Mutating a minibinder against a Treponema phagedenis protein

The target is a helix-turn-helix domain-containing protein from Treponema phagedenis.

Target sequence: MFLTPCECAQIMSEIENKEVSVRKVYYLLESFELLAVKIGNSCKITIQELEEYYERRIRGVQELLENLPAILSVKEVADVFNVSQITIRRLIYKRNLNAYKIPGEREWNINKSDLKKFIERNETINN

Starting binder sequence: SSEENRRILEAAEERVEAVEERVENTELSSAELRRIIKMLAPGFNQMERFRDELEDEGDDENARFANKVLRMILRLIFKLIRMLKAQQ

Modelled complex:
């Protein structure tokens, strides 16, 4: 069950009760907020992917964290927020994000619980 | 109030469940399916705005309840879309 970008925009317009342009759909595809399947030379969107897009819009921070390990590296945190590792290290040094080092080791460790508290406090780490 | 907000959400949940039951127990034409989608979509948008207002007020428990209702409406809308596609 595949949708063209035009069909996708029509369904989104109905759900949102306002015009959603085909240009908006292409923006979402290019940003990977909406995932496409390539069929020949055209891109199509499954009905399931469109439903999952809206599920992600509803989904809270708790569900974002659900599949993460209990302890994360700086790289893993940076990947979650789609930011540089330098950005994450800056947050740690400013003590905005709790982290710790095992004695004798260079690497920062971030507890998932501390990451959750940071996210809930600061919904401003932009992707 | 938080109690008033919870009652609004409980009423919305019951309404969605009633529509869902009707969809499951009734043979519906394509026209009827489209009418139900058109009825549900304004409700989804109103609930989304209500959820945002609850978050802004700090009523996090009811905001999570509103998310539950949003998911119920969404699942029902997409169930109807799939039924429409199957009739084509």
């Amino acid at each position: 069950m595949f949708l063209t970008p035009c069909e996708c925009a029509q369904i989104m317009s109905e759900i949102e009760n306002k015009e959603v342009s085909v240009r908006k759909v292409y923006y979402l595809l290019e940003s990977f907020e909406l995932l496409a399947v390539k069929i020949g030379n055209s891109c199509k969107i499954t009905i399931q992917e469109l439903e999952e897009y809206y599920e992600r819009r509803i989904r809270g921070v708790q569900e974002l964290l659900e599949n993460l390990p209990a302890i994360l590296s700086v790289k893993e945190v940076a990947d979650v927020f789609n930011v540089s590792q330098i950005t994450i290290r800056r947050l740690i040094y400013k003590r905005n994000l709790n982290a710790y080092k095992i004695p004798g080791e260079r690497e920062w460790n971030i507890n998932k619980s501390d990451l959750k508290k940071f996210i809930e406090r600061n919904e401003t780490i932009n992707n | 109030s938080s109690e008033e907000n919870r009652r609004i959400l409980e009423a919305a949940e019951e309404r969605v469940e009633a529509v869902e039951e009707r969809v499951e127990n009734t043979e519906l034409s394509s026209a009827e399916l489209r009418r139900i989608i058109k009825m549900l979509a304004p409700g989804f948008n109103q609930m989304e705005r209500f959820r945002d207002e609850l978050e802004d007020e700090g009523d996090d428990e009811n905001a999570r309840f509103a998310n539950k209702v949003l998911r119920m409406i969404l699942r029902l809308i997409f169930k109807l879309i799939r039924m429409l596609k199957a009739q084509q």

Every structure here is modelled, and computation alone decides whether binding rises, falls or holds.

1. With the starting binder as the template, what do R51->K in its helix 2 and R82->Y in its helix 3 do? Prediction: The pair is expected to reduce affinity. Y82 still lies against target M1 and I47, but cannot form arginine's salt bridge with target E51. That loss probably outweighs the new hydrogen bond from K51 to the backbone of target I58.

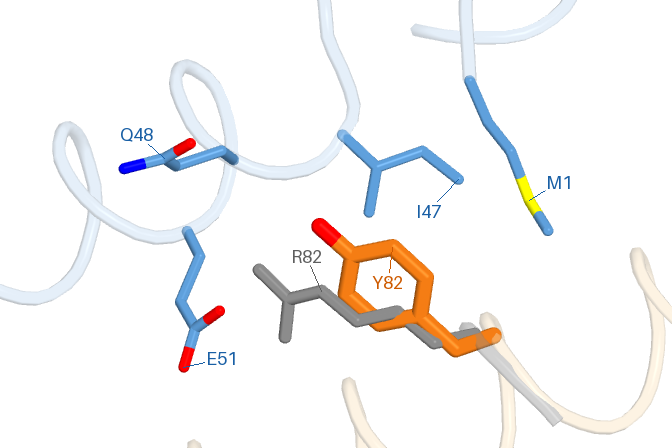
R82->Y near target M1, I47, Q48 and E51, with the old side chain gray, the new one orange and target residues blue. The close-ups each come from a single predicted structure, whose polar contacts are dashed; the text counts only contacts that most of the models share.

2. How does the template respond to A41->G in helix 2 and R75->D in helix 3? Prediction: Affinity is expected to fall. Alanine rests on target I15, whereas glycine only grazes it, and D75 brings a negative charge close to target E51 and E55. Both the thinner packing and the repulsion may contribute.

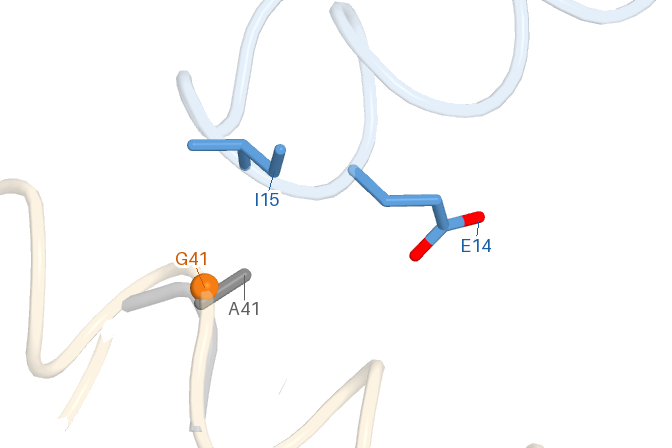
A41->G near target E14 and I15, with the old binder laid onto the new pose.

3. What follows from E48->D and R51->Y in helix 2, with K85->R in helix 3? Prediction: Reduced affinity is expected. R85 keeps the salt bridge with target E7 and trades M1 for contacts with target L3, I47 and the F2 backbone. However, the shorter D48 loses the salt bridge with target R57, a plausible cost, and Y51 finds no lasting partner.

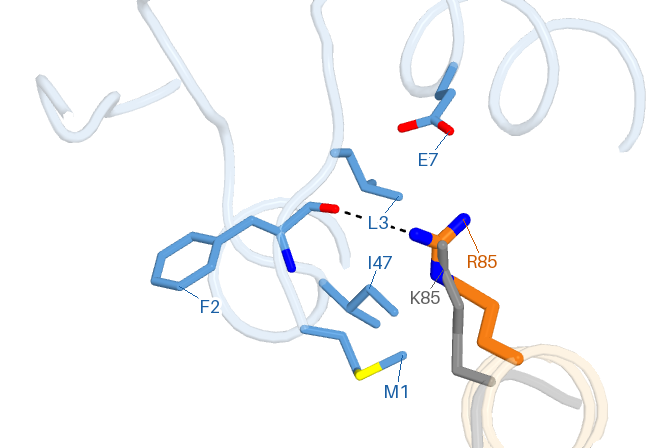
K85->R near target M1, F2, L3, E7 and I47.

4. What happens with R34->D and R51->M in helix 2, plus L70->E in helix 3? Prediction: These mutations are expected to reduce affinity sharply. E70 puts a carboxylate where leucine meets hydrophobic target I58, D34 approaches the like-charged target E14, and M51 merely brushes target Q62 and K116. The two misplaced acids are the likeliest causes.

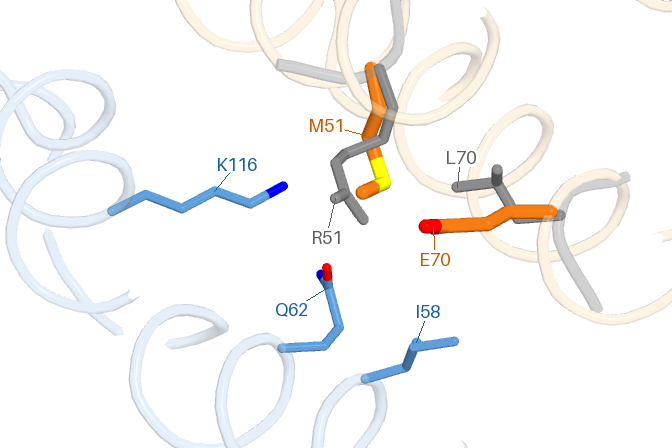
R51->M and L70->E near target I58, Q62 and K116, with the old binder laid onto the new pose.

5. How does E48->D fare alongside K85->W? Prediction: This combination is expected to reduce affinity. D48 again lets go of target R57. Tryptophan covers target M1 and L3 but gives up lysine's salt bridge with target E7, so the added nonpolar contact apparently cannot make up for the lost charge pairs.

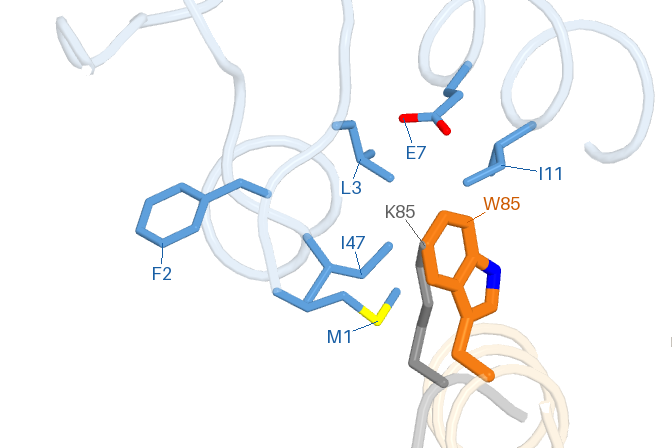
K85->W near target M1, F2, L3, E7, I11 and I47.

6. What comes of I37->L in helix 2, with R64->D and L74->M in helix 3? Prediction: A large drop in affinity is expected. Binder position 37 still just skims target E14, and position 64 has no stable contact before or after. M74 keeps target Y54 while exchanging E55 for I58. These small shifts do not explain the size of the drop.

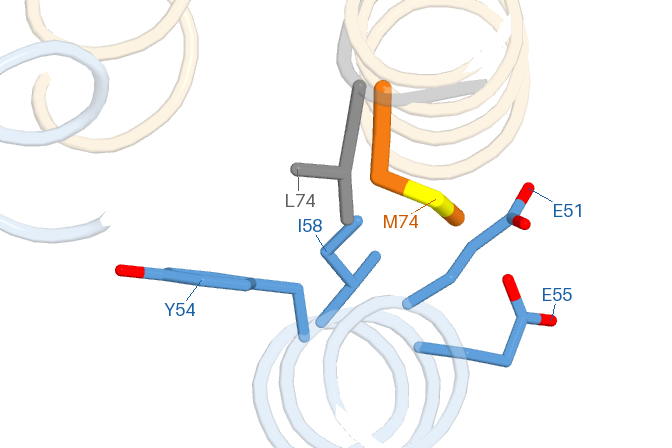
L74->M near target E51, Y54, E55 and I58.

7. What is the effect of R51->G in helix 2, with R71->L and F78->D in helix 3? Prediction: Affinity is expected to fall steeply. The variant cannot be placed reliably, so its contacts are unknown. In the template, F78 nestles among target I15, I47, L50, E51 and Y54. A charge in that largely nonpolar pocket is the leading suspect, though R71's salt bridges and some helix stability may also be at stake.

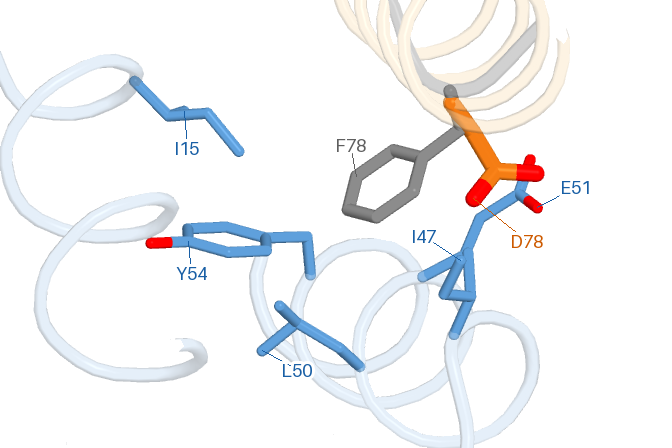
F78->D near target I15, I47, L50, E51 and Y54, with the variant laid onto the earlier design's pose.

8. What about E55->L in helix 2, with K68->E and R71->V in helix 3? Prediction: The set is expected to enhance affinity, and it becomes the template. V71 stays against target I58 while surrendering arginine's salt bridges with target E55 and E63. L55 replaces an unengaged glutamate and lightly meets target Q62 and L65, and binder position 68 remains unpaired. The contacts offer no clear reason for the gain.

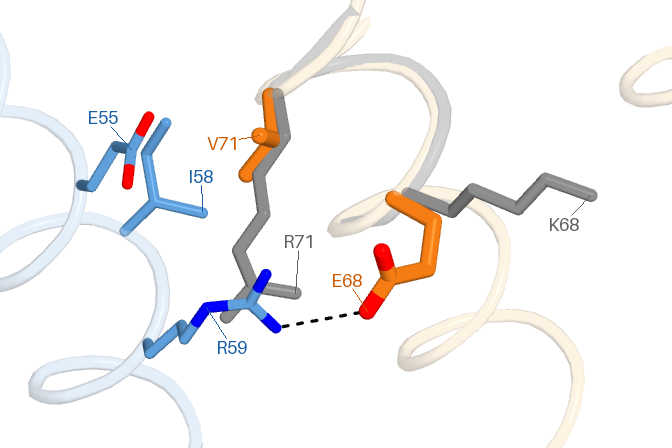
R71->V and K68->E near target E55, I58 and R59, with the old binder laid onto the new pose.

9. How do N45->H and D56->A in helix 2, with V71->I in helix 3, affect this template? Prediction: Affinity is expected to stay about level, so the template stands. H45 loses target E16 and A56 loses target S113. Meanwhile the larger I71 reaches target R59 as well as I58, and binder D60 pairs with target K116. Gains and losses may cancel.

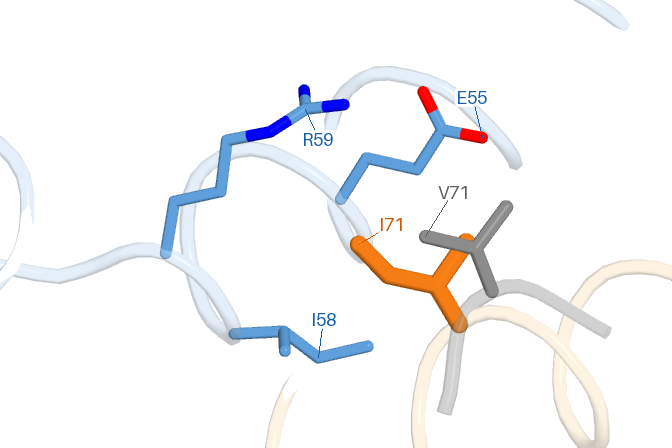
V71->I near target E55, I58 and R59.

10. What results from R51->D and L55->V in helix 2, plus F78->Y in helix 3? Prediction: They are expected to reduce affinity greatly. No dependable bound arrangement emerges. The outgoing R51 and L55 make only glancing contacts, so the pocket around F78 may be intolerant of even an added hydroxyl, although the mutations are not tested separately.

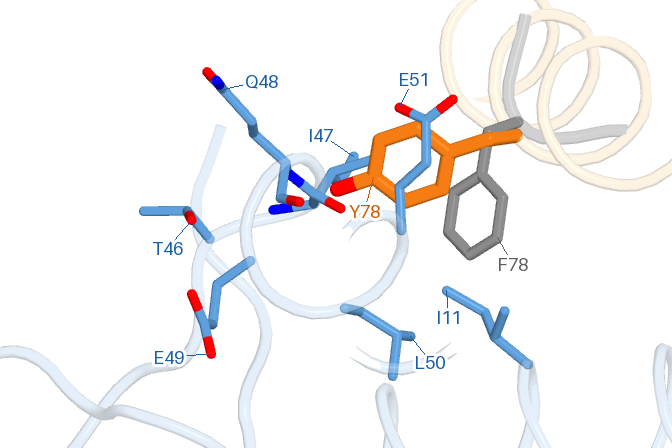
F78->Y near target I11, T46, I47, Q48, E49, L50 and E51, with the variant laid onto the earlier design's pose.

11. Where do K38->R and F44->D in helix 2, with R64->K in helix 3, leave the binder? Prediction: Much lower affinity is expected. F44 spans target I15 and I58, and aspartate holds neither. The other mutations preserve charge at positions that scarcely meet the target, so the missing aromatic ring is the probable cause.

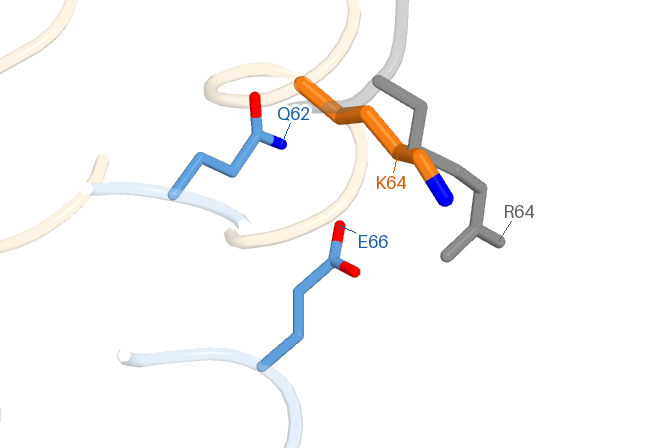
R64->K near target Q62 and E66.

12. What do A41->L, N45->Q and R51->Q, all in helix 2, bring? Prediction: Enhanced affinity is expected, and all three enter the template. L41 extends alanine's contact with target I15 to E14. Q45 leaves target E16 to lie against N17 and hydrogen-bond to the E14 backbone. Q51 replaces a faint touch on target I58 with a hydrogen bond to Q62. Binder D52 also pairs with target K117, so the benefit may be spread along the helix.

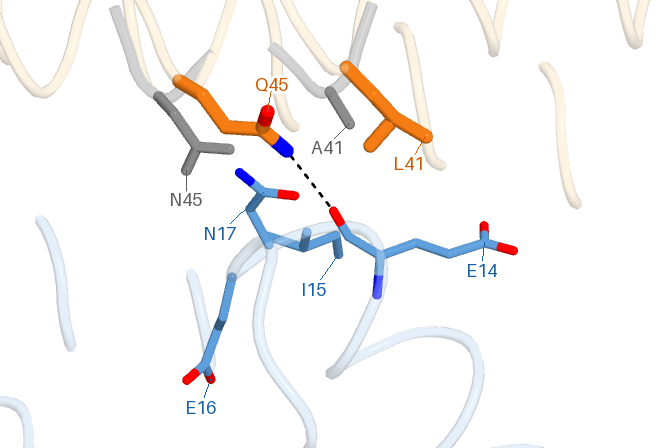
N45->Q and A41->L near target E14, I15, E16 and N17.

13. How do A63->V, E68->R and A86->S, all in helix 3, compare with the template? Prediction: Little change in affinity is expected, and none is adopted. Reversing the charge at binder position 68 removes a salt bridge that the template now makes with target R59. V63 and S86 shed slight contacts with target Q62 and M1. That bridge seems dispensable, or is offset by new contacts such as binder N67's hydrogen bond to target Q62.

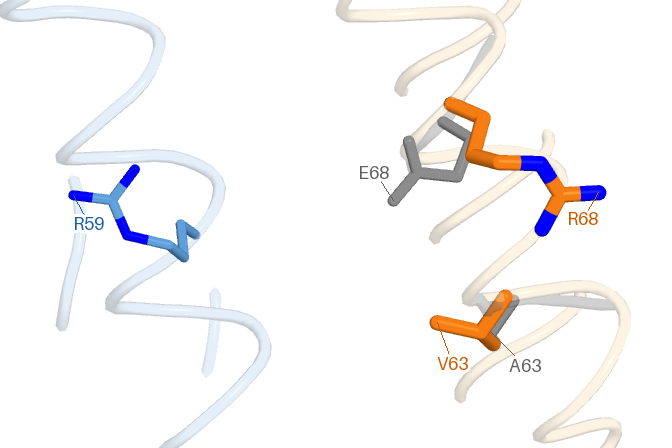
E68->R and A63->V, shown with target R59.

14. What happens with L41->T and Q45->N in helix 2, plus D59->E in the following loop? Prediction: Affinity is expected to hold roughly steady, leaving the template in place. T41 keeps target E14 but loses I15, N45 hydrogen-bonds to the backbone of target I15 instead of E14, and binder position 59 stays unengaged. This end of the interface appears to accept several solutions.

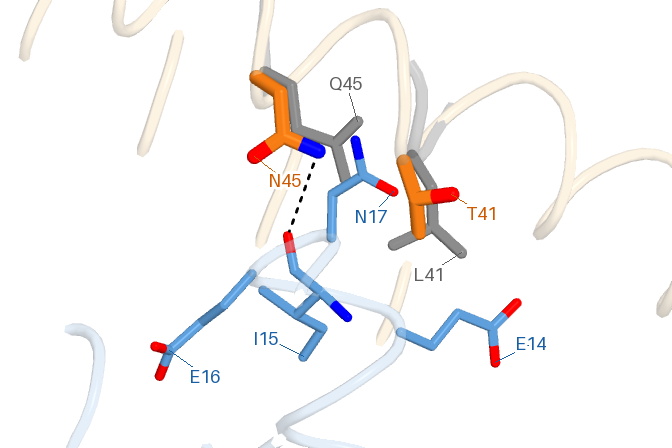
Q45->N and L41->T near target E14, I15, E16 and N17.

15. What is the result of D56->E in helix 2, with L74->F and R82->Y in helix 3? Prediction: The trio is expected to reduce affinity substantially. E56 keeps a hydrogen bond to target S113 but loses that residue's backbone and N111. Y82 again forfeits the salt bridge with target E51. F74 keeps target Y54 and trades E55 for I15 and I58. Its bulk may disturb the fit, since binder Q45 also loses target E14 and N17.

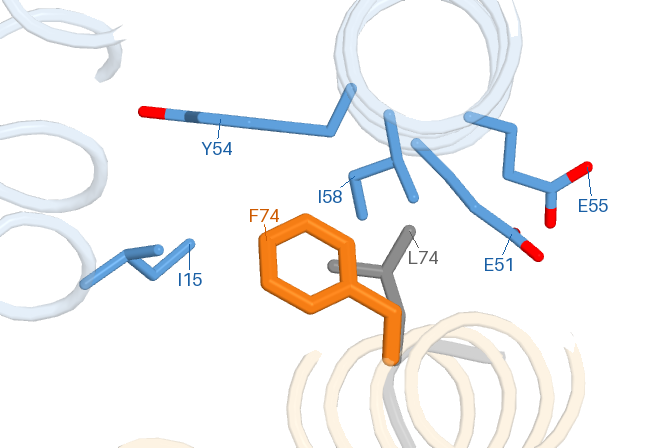
L74->F near target I15, E51, Y54, E55 and I58.

16. How does the binder fare with I37->K in helix 2 and N67->A in helix 3? Prediction: The pair is expected to enhance affinity and is carried into the template. K37 turns an unengaged position into a salt bridge with target E14, while A67 keeps asparagine's contact with target Q62. Binder L70 and V71 now meet target I58, and L74 meets target I15. The new charge pair and closer seating of helix 3 may both help.

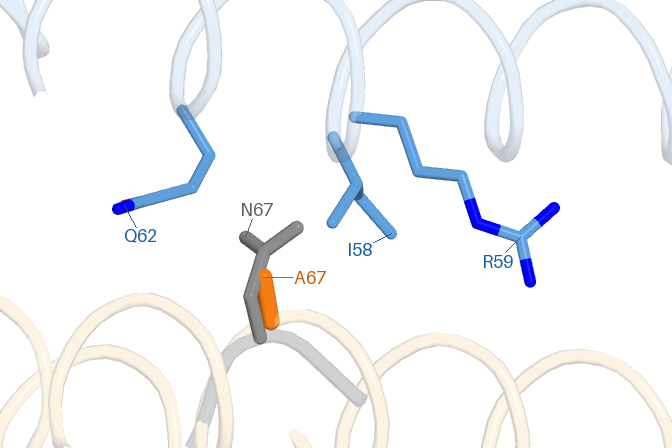
N67->A near target I58, R59 and Q62.

17. What do D60->E, A63->R and R75->K in helix 3 do? Prediction: Affinity is expected to decline. E60 retains the salt bridge with target K112, and K75 pairs with target E51 as well as E55. R63 gains bonds to target Q62 and E66 but approaches the positive K112. Binder L70 and L74 lose target I58 and I15, respectively, suggesting that the extra polar bonds do not repay weaker central packing.

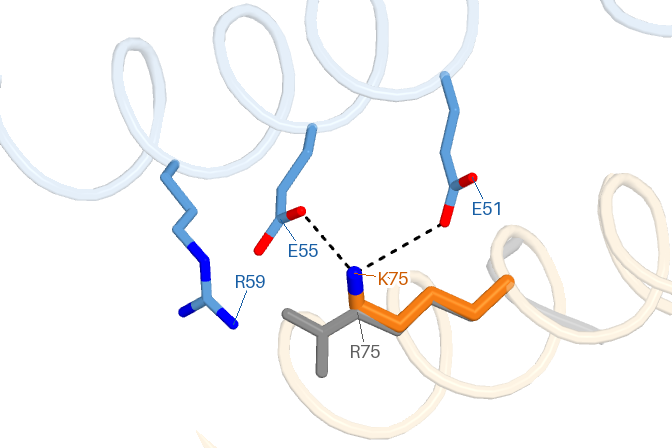
R75->K near target E51, E55 and R59.

18. What follows from A63->V, L70->M and V71->T in helix 3? Prediction: These are expected to reduce affinity. V63 grazes target Q62 as alanine does, and M70 stays on target I58. The more polar T71 keeps target E55 but loses I58 and R59, and binder E68's salt bridge with target R59 disappears. A looser hold around target I58 is a reasonable explanation.

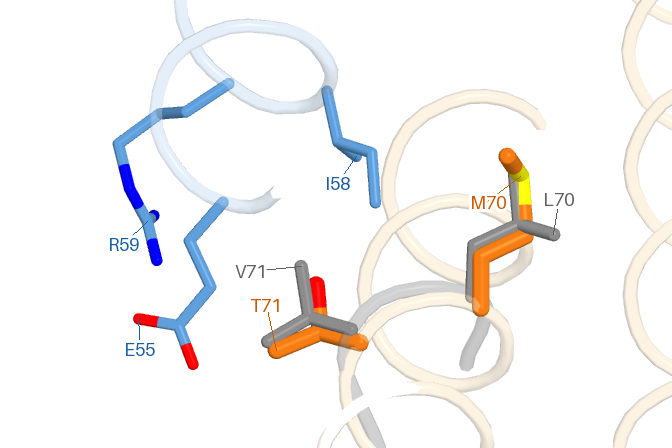
V71->T and L70->M near target E55, I58 and R59.

The best design is the template from trial 16, which carries I37->K, A41->L, N45->Q, R51->Q, E55->L, N67->A, K68->E and R71->V. It is expected to have much higher affinity than the starting binder, and its interface is modelled with confidence.

Final binder sequence: SSEENRRILEAAEERVEAVEERVENTELSSAELRRIKKMLLPGFQQMERFQDELLDEGDDENARFAAEVLVMILRLIFKLIRMLKAQQ

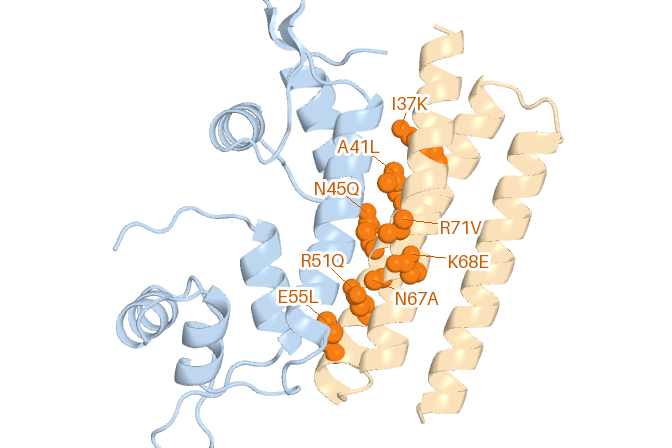
The final complex, with the target pale blue, the binder pale orange and side chains that differ from the start as orange spheres.

The predictions favor a hydrophobic center covering target I15, I47, L50, Y54 and I58. The binder supplies it with phenylalanine at 44 and 78, leucine at 70 and 74, and valine or perhaps isoleucine at 71. Around it, they favor complementary charges: binder K37, R82 and K85 face target E14, E51 and E7, while binder D52 and D60 face target K112, K116 and K117. Binder Q51 and D56 add hydrogen bonds to target Q62 and S113, and positions 41, 45 and 68 allow some variety.

Because mutations come in groups, the cautions are inferences. The predictions disfavor acids in the hydrophobic center or beside target E14, E51 and E55, substitutes for binder F78 or L74, tyrosine at binder position 82, and shortening binder E48 to aspartate.